# Reading a Loop-and-Groove Site: A Nanobody Against a MaoC-like Domain

## The site and the starting nanobody

One acidic residue stands out on this surface: an aspartate in a loop, beside an asparagine and surrounded mostly by greasy side chains. A binder here has to suit both characters, a small polar corner with a negative charge and a broad hydrophobic patch.

The target is a MaoC-like domain-containing protein from Alicyclobacillaceae. Every structure and every outcome below is computed, and none has been measured in the laboratory.

Target sequence: MKRQVEVGMELPELVKGPVTHTDLVKYSGASGDYNPIHTVESFAKAVGLGGVIAHGMLTMAYVGQLLTDYASNDADLVDYGVRFRSMVRPGDTITCKGTIVKVEPSDKGMLAYIQVQALTQNNEVVIKGNATLRFDR

Starting nanobody: QVQLVESGGGLVQPGGSLRLSCAASGSDGFILIMGWYRQAPGEQRESVASMNIGGTTDYADSVKGRFTISRDNAKNTVALQMNSLKPEDTAVYYCHAFVLEFDRNYNYWGQGTQVTVSS

Numbering runs sequentially along each chain, so the nanobody's numbers do not follow an antibody scheme.

The aspartate is the target's D33, and its polar neighbor is N35. Around them lie the target's I37, V47, L49, F84 and M87, with G48, R85 and S86 filling the spaces between.

In the starting model, the nanobody's CDR1 places F30 against the target's R85, S86 and M87, while L32 and I33 rest on V47. In CDR2, N52 touches V47 and G48, and its side chain hydrogen-bonds to the backbone of A46; I53 covers G48. In CDR3, F98 meets V47, L100 meets I37, and F102 reaches M57, M60 and F84. D103 sits near D33, and N105 hydrogen-bonds to N35.

## The polar corner and the F84 contact

The first mutant carries three edits, F30→L in CDR1, N52→H in CDR2 and D103→S in CDR3, and it comes out ahead of the start in the prediction. D103 begins with several contacts, including hydrogen bonds from its side chain to the backbones of G56 and M57, but its negative charge lies close to that of D33. S103 gives up the charge and those two bonds, while still touching D33 and keeping its backbone hydrogen bond to N35. L30 now rests on F84, and H52 touches L49 and M87, with a side-chain hydrogen bond to the backbone of G48. The whole pose shifts, moving I33 from V47 to G48 and L49. Relief of the repulsion at D33 is a plausible contributor, but the three edits arrive together and cannot be ranked. All three carry forward.

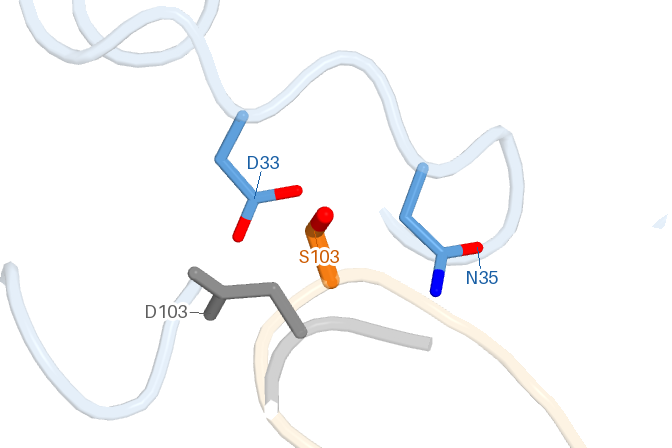
D103→S beside the target's D33 and N35, with the old side chain gray, the new one orange, the target's residues blue, and the old binder laid onto the new pose. Only one of the repeated predictions is pictured each time, with dashes for its possible hydrogen bonds; the text follows the consensus of the predictions, so the two can differ.

The next mutant makes one edit at the same spot, S103→T, and predicted affinity increases again. The listed contacts do not change: residue 103 touches D33 and hydrogen-bonds to N35 through its backbone. Threonine keeps serine's hydroxyl and adds a methyl group, so a little extra packing may be the reason. T103 joins the current lead.

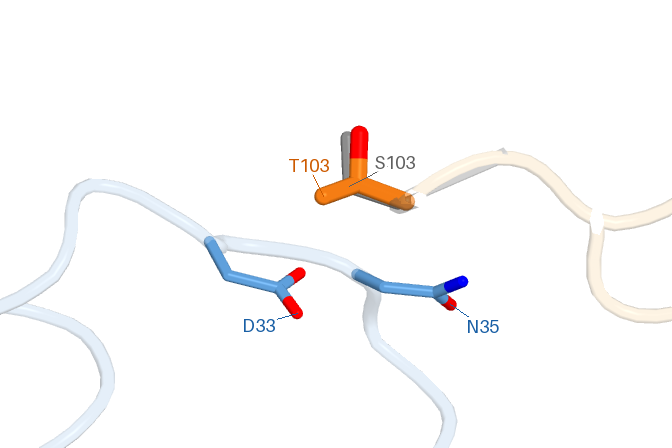
S103→T beside the target's D33 and N35.

At the CDR1 position facing F84, the edit L30→E comes out behind the current lead in the prediction. E30 still touches F84, so the contact itself survives. What changes is its character: a charged group replaces a greasy one against an aromatic ring, which probably makes the contact less favorable. L30 stays.

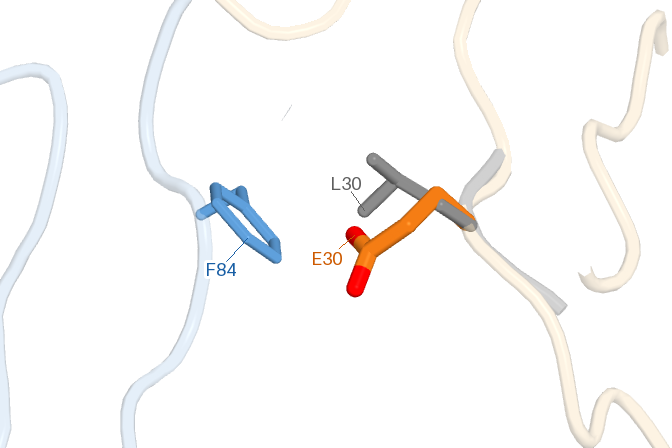
L30→E beside the target's F84.

Another mutant combines G54→K in CDR2 with T103→V and N105→E in CDR3. It falls far behind the current lead in the prediction, and the model cannot place any of the three new residues reliably. In the lead, G54 only grazes R85 and S86, T103 touches D33, and N105 hydrogen-bonds to N35. E105 would bring a second negative charge to the neighborhood of D33, which may hurt, but the shares of the three edits cannot be separated. None is kept.

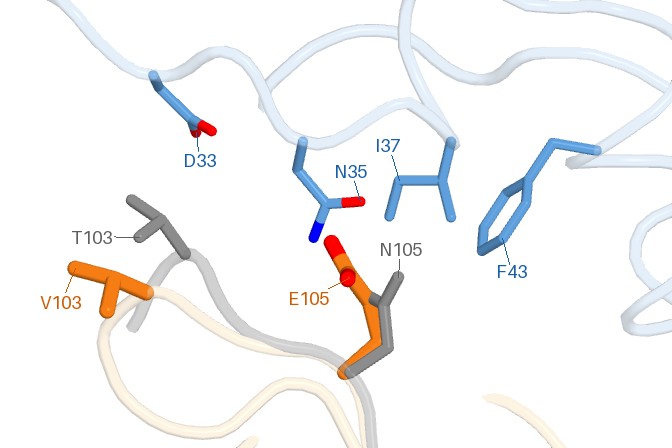
N105→E and T103→V near the target's D33, N35, I37 and F43, with the variant laid onto the earlier design's pose.

The edits L30→F, F98→L and T103→D are then tried together, two of them restoring residues from the start. Predicted affinity decreases sharply, and again no dependable placement emerges. The lead's L30 rests on F84, its F98 on I37 and V47, and its T103 on D33. Returning an acid to position 103 probably revives the clash of like charges, although the other two edits may matter as much. The lead is unchanged.

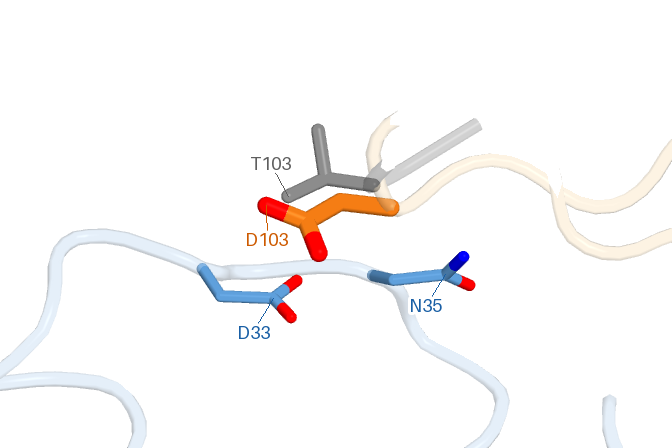
T103→D beside the target's D33 and N35, with the variant laid onto the earlier design's pose.

## Beside the corner, and the CDR2 tip

R104 is the neighbor of T103 in CDR3, and the edit here is R104→Y. The mutant lands far behind in the prediction, yet arginine and tyrosine alike only graze N35. The visible damage is elsewhere: H52 loses its hydrogen bond to the backbone of G48 and its contact with L49. Those losses may account for much of the drop, but the contacts do not show why an edit at 104 should cause them. R104 remains.

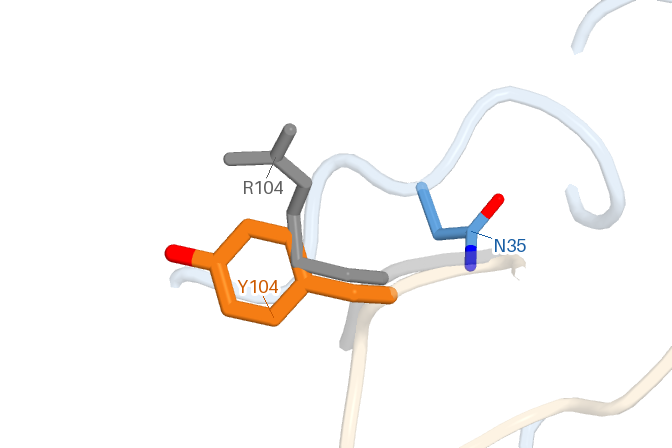
R104→Y beside the target's N35.

In CDR2, the nanobody's I53 rests on S86, and the edit I53→L rearranges the same atoms into a differently branched side chain. In the prediction, this mutant is level with the current lead. L53 reaches more of the target, touching F84, R85 and M87 as well as S86. G54 gains a backbone hydrogen bond with R85, and the nanobody's L32 now meets the target's own I53. The contacts do not explain why these gains bring no predicted benefit. With no improvement to carry forward, the lead keeps isoleucine.

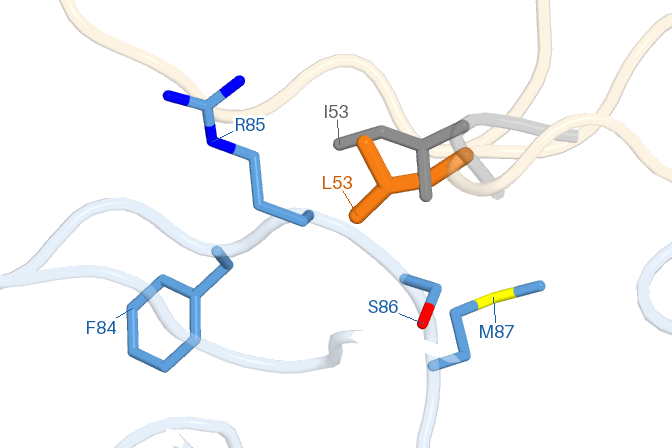
I53→L beside the target's F84, R85, S86 and M87.

## The greasy center of CDR1

L32 lies against the target's L49 and M87. The edit L32→G removes its side chain, and predicted affinity decreases by a large margin. The new residue has no reliable placement. Glycine offers nothing to fill the space between loop and target, so the loss of hydrophobic contact is the likely reason. L32 is retained.

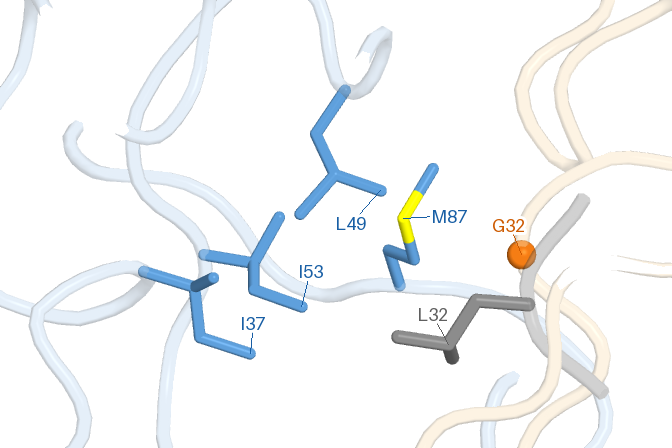
L32→G near the target's I37, L49, I53 and M87.

One residue along, I33 covers G48 and L49, and the edit is I33→Y. This mutant too comes out far behind in the prediction, with the tyrosine left without a trustworthy position. Tyrosine is considerably larger than isoleucine and carries a hydroxyl, so it may not fit where the smaller side chain does. The isoleucine stays in place.

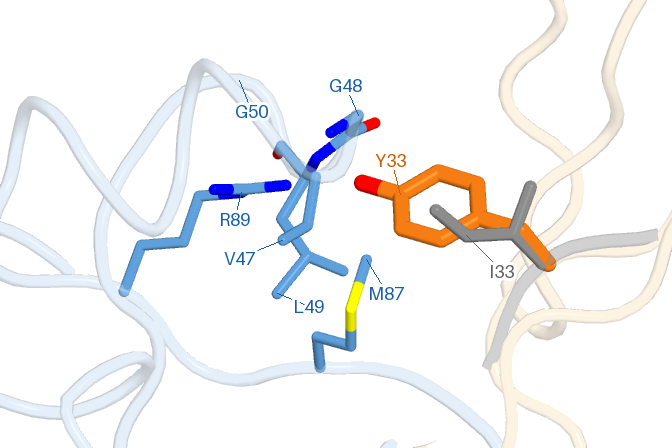
I33→Y near the target's V47, G48, L49, G50, M87 and R89, with the variant laid onto the earlier design's pose.

Back at position 32, the edit L32→N keeps a side chain of moderate size but makes it polar. The prediction again puts the mutant far behind, and N32 is not placed with confidence. An amide against L49 and M87 likely gives up water-shedding contact without a clear polar partner in return. Leucine holds its position.

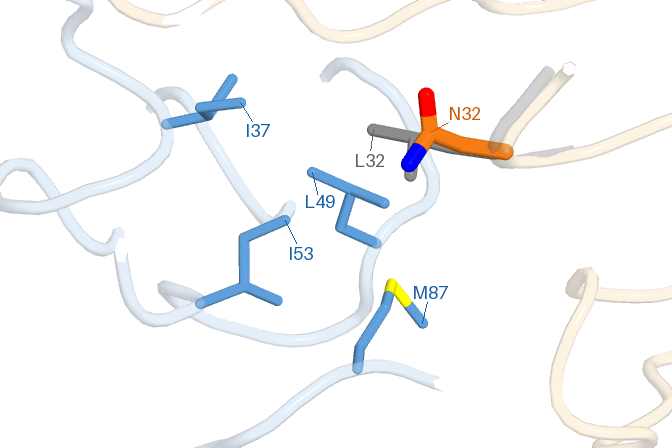
L32→N near the target's I37, L49, I53 and M87, with the variant laid onto the earlier design's pose.

The same position can also be tested for size, with the edit L32→W. Predicted affinity drops heavily here as well, and the model does not settle on where the tryptophan goes. Since tryptophan can make greasy contacts, its bulk is the more likely problem. The lead still carries L32.

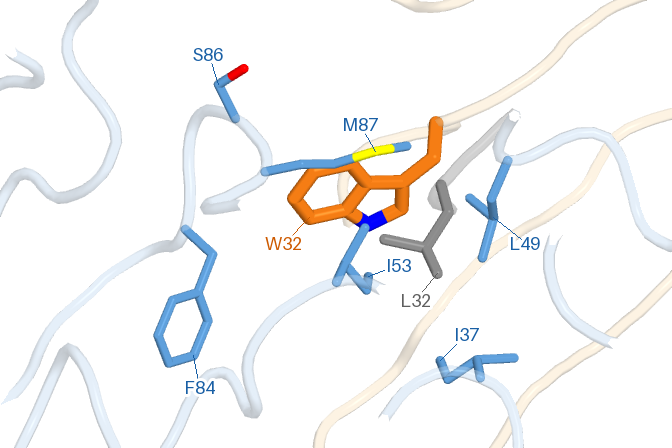
L32→W near the target's I37, L49, I53, F84, S86 and M87.

## Around G54, L100 and I53

G54, at the CDR2 tip, has no side chain and only grazes R85 and S86. The edit G54→F gives it a large aromatic one, and the mutant finishes far behind the current lead in the prediction. F54 has no settled position in the model. A plausible reading is that this close approach leaves little room for a bulky group. G54 is kept.

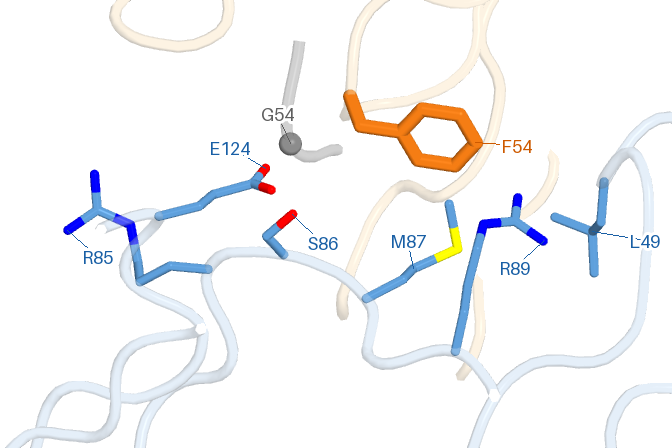
G54→F near the target's L49, R85, S86, M87, R89 and E124.

In CDR3, L100 rests on I37, one of the target's helical residues. The edit L100→Y brings a large fall in predicted affinity, and the contact with I37 is no longer modelled with confidence. Tyrosine is bigger and more polar at its tip than leucine, which may suit this greasy contact poorly. L100 stays in the lead.

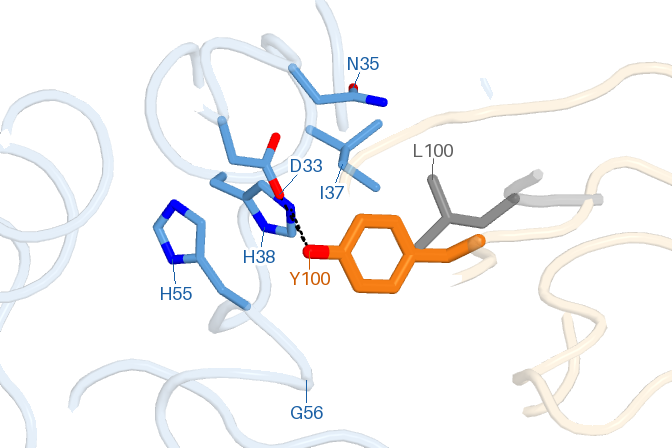
L100→Y near the target's D33, N35, I37, H38, H55 and G56.

The nanobody's I53 comes up again with the edit I53→V, which trims one carbon from the side chain. Far behind is where the prediction puts it. The firm contact with S86 weakens to a light touch on R85, S86 and M87. The shorter side chain probably reaches the target less well, though the size of the drop is surprising for so small a change. Isoleucine remains.

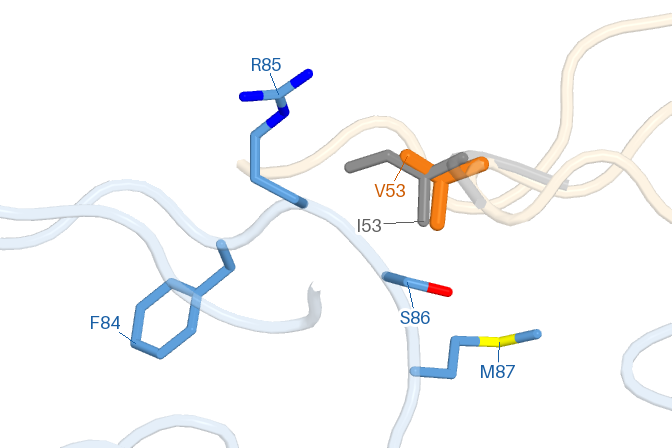
I53→V beside the target's F84, R85, S86 and M87.

## CDR3 packing, the polar corner and the CDR1 edge

A triple mutant joins G54→P in CDR2 to F98→Y and L100→A in CDR3. It comes out far behind in the prediction, and none of its new residues is placed reliably. The lead has F98 on I37 and V47, with L100 also on I37. Cutting leucine down to alanine removes greasy surface from that area, a likely cost, but the result belongs to all three edits together. The lead stands.

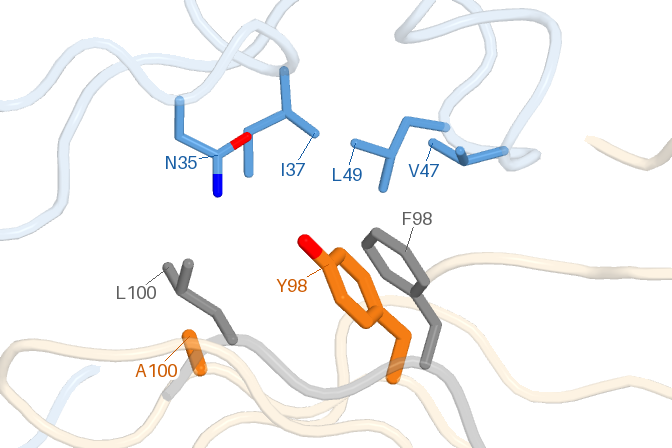
F98→Y and L100→A near the target's N35, I37, V47 and L49.

Next come H52→N, T103→D and N105→I in one mutant, the first two restoring starting residues. Predicted affinity decreases greatly, and the modelled positions of all three are uncertain. H52 had been bonded to the backbone of G48 and resting on L49 and M87, while N105 had been hydrogen-bonded to N35. Isoleucine's side chain cannot form that last bond, which may contribute, but the edits are not tested apart. All three are dropped.

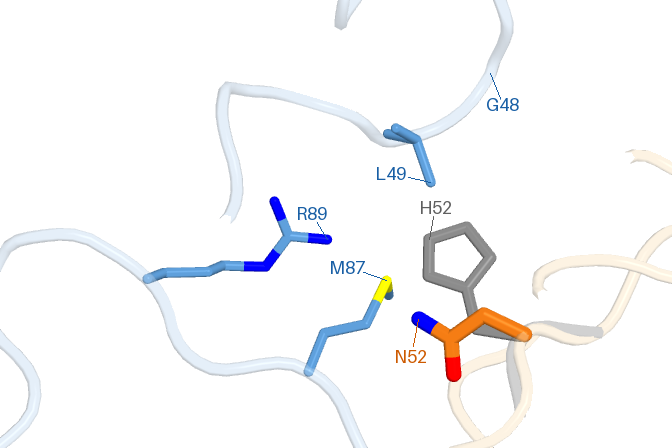
H52→N near the target's G48, L49, M87 and R89, with the variant laid onto the earlier design's pose.

At the polar corner, the single edit T103→Q introduces a longer, uncharged side chain. The mutant is far behind the lead in the prediction, even though Q103 still touches D33 and keeps its backbone hydrogen bond to N35. The listed contacts therefore do not explain the loss; the extra length may be hard to accommodate. T103 is retained.

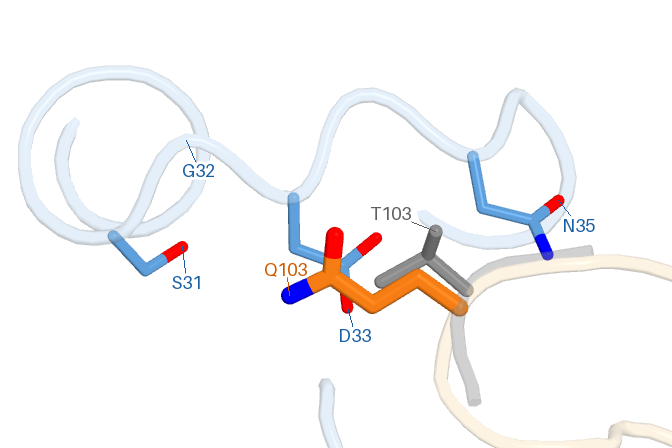
T103→Q near the target's S31, G32, D33 and N35.

On the edge of CDR1, L30→A shortens the side chain that faces F84. This mutant comes out behind in the prediction, though not drastically. A30 makes no lasting contact with the target, so the lost greasy contact with F84 is the probable reason. The lead keeps L30.

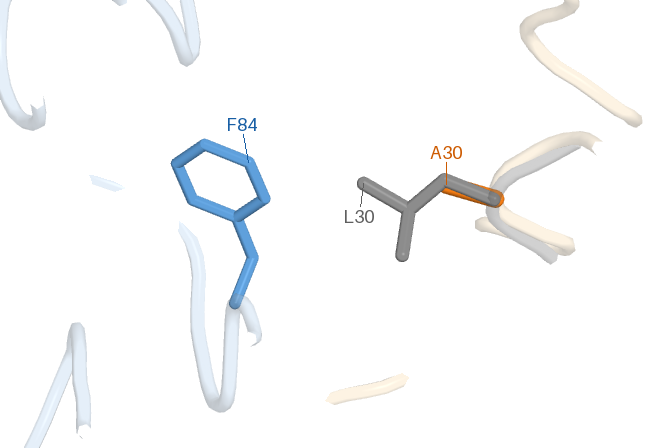
L30→A beside the target's F84.

## The final design

The best design overall is the one carrying F30→L, N52→H and D103→T relative to the start. It is predicted to be far ahead of the starting nanobody, with only moderate confidence in the modelled interface.

Final nanobody: QVQLVESGGGLVQPGGSLRLSCAASGSDGLILIMGWYRQAPGEQRESVASMHIGGTTDYADSVKGRFTISRDNAKNTVALQMNSLKPEDTAVYYCHAFVLEFTRNYNYWGQGTQVTVSS

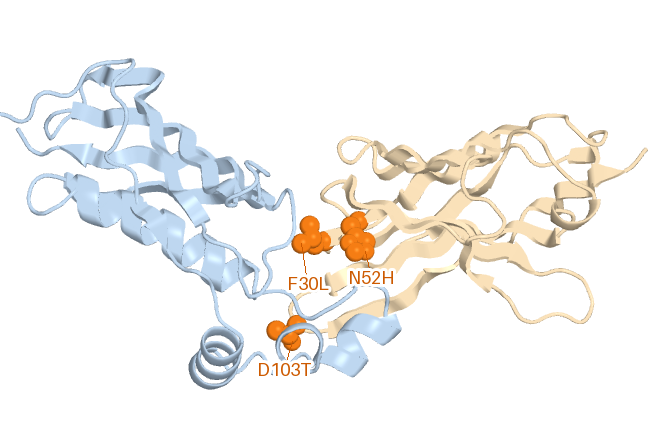
The whole final complex, with the target pale blue, the binder pale orange, and the side chains that differ from the start shown as orange spheres.

## What this target wants from a binder

The predictions favor a greasy center with a small, uncharged contact at the polar corner. At position 32, leucine suits L49 and M87 better than nothing at all, a polar amide or a bulky indole. Isoleucine at 33 is preferred to tyrosine against G48 and L49, and leucine at 100 to tyrosine against I37. F98 is worth keeping beside I37 and V47, though its replacements are tested only in company.

Facing F84, leucine at 30 is favored over glutamate or alanine; phenylalanine there is never tested alone. At 53, isoleucine and leucine are predicted to be equivalent, while valine falls short. G54 is best left without a bulky aromatic side chain, and R104 is better than tyrosine for reasons the contacts leave open.

Near D33, position 103 favors threonine, then serine, and disfavors the longer glutamine. Aspartate there appears only in weaker designs, always alongside other differences, so avoiding a second negative charge is a sensible inference rather than an isolated result. The same caution applies to keeping N105 for its bond to N35, and to H52, whose contacts look useful but whose own contribution is never separated.

The broader lesson is to match size as well as chemistry, and not to count contacts as proof: on this surface, added contacts can leave predicted affinity unchanged, and preserved ones can accompany a steep fall.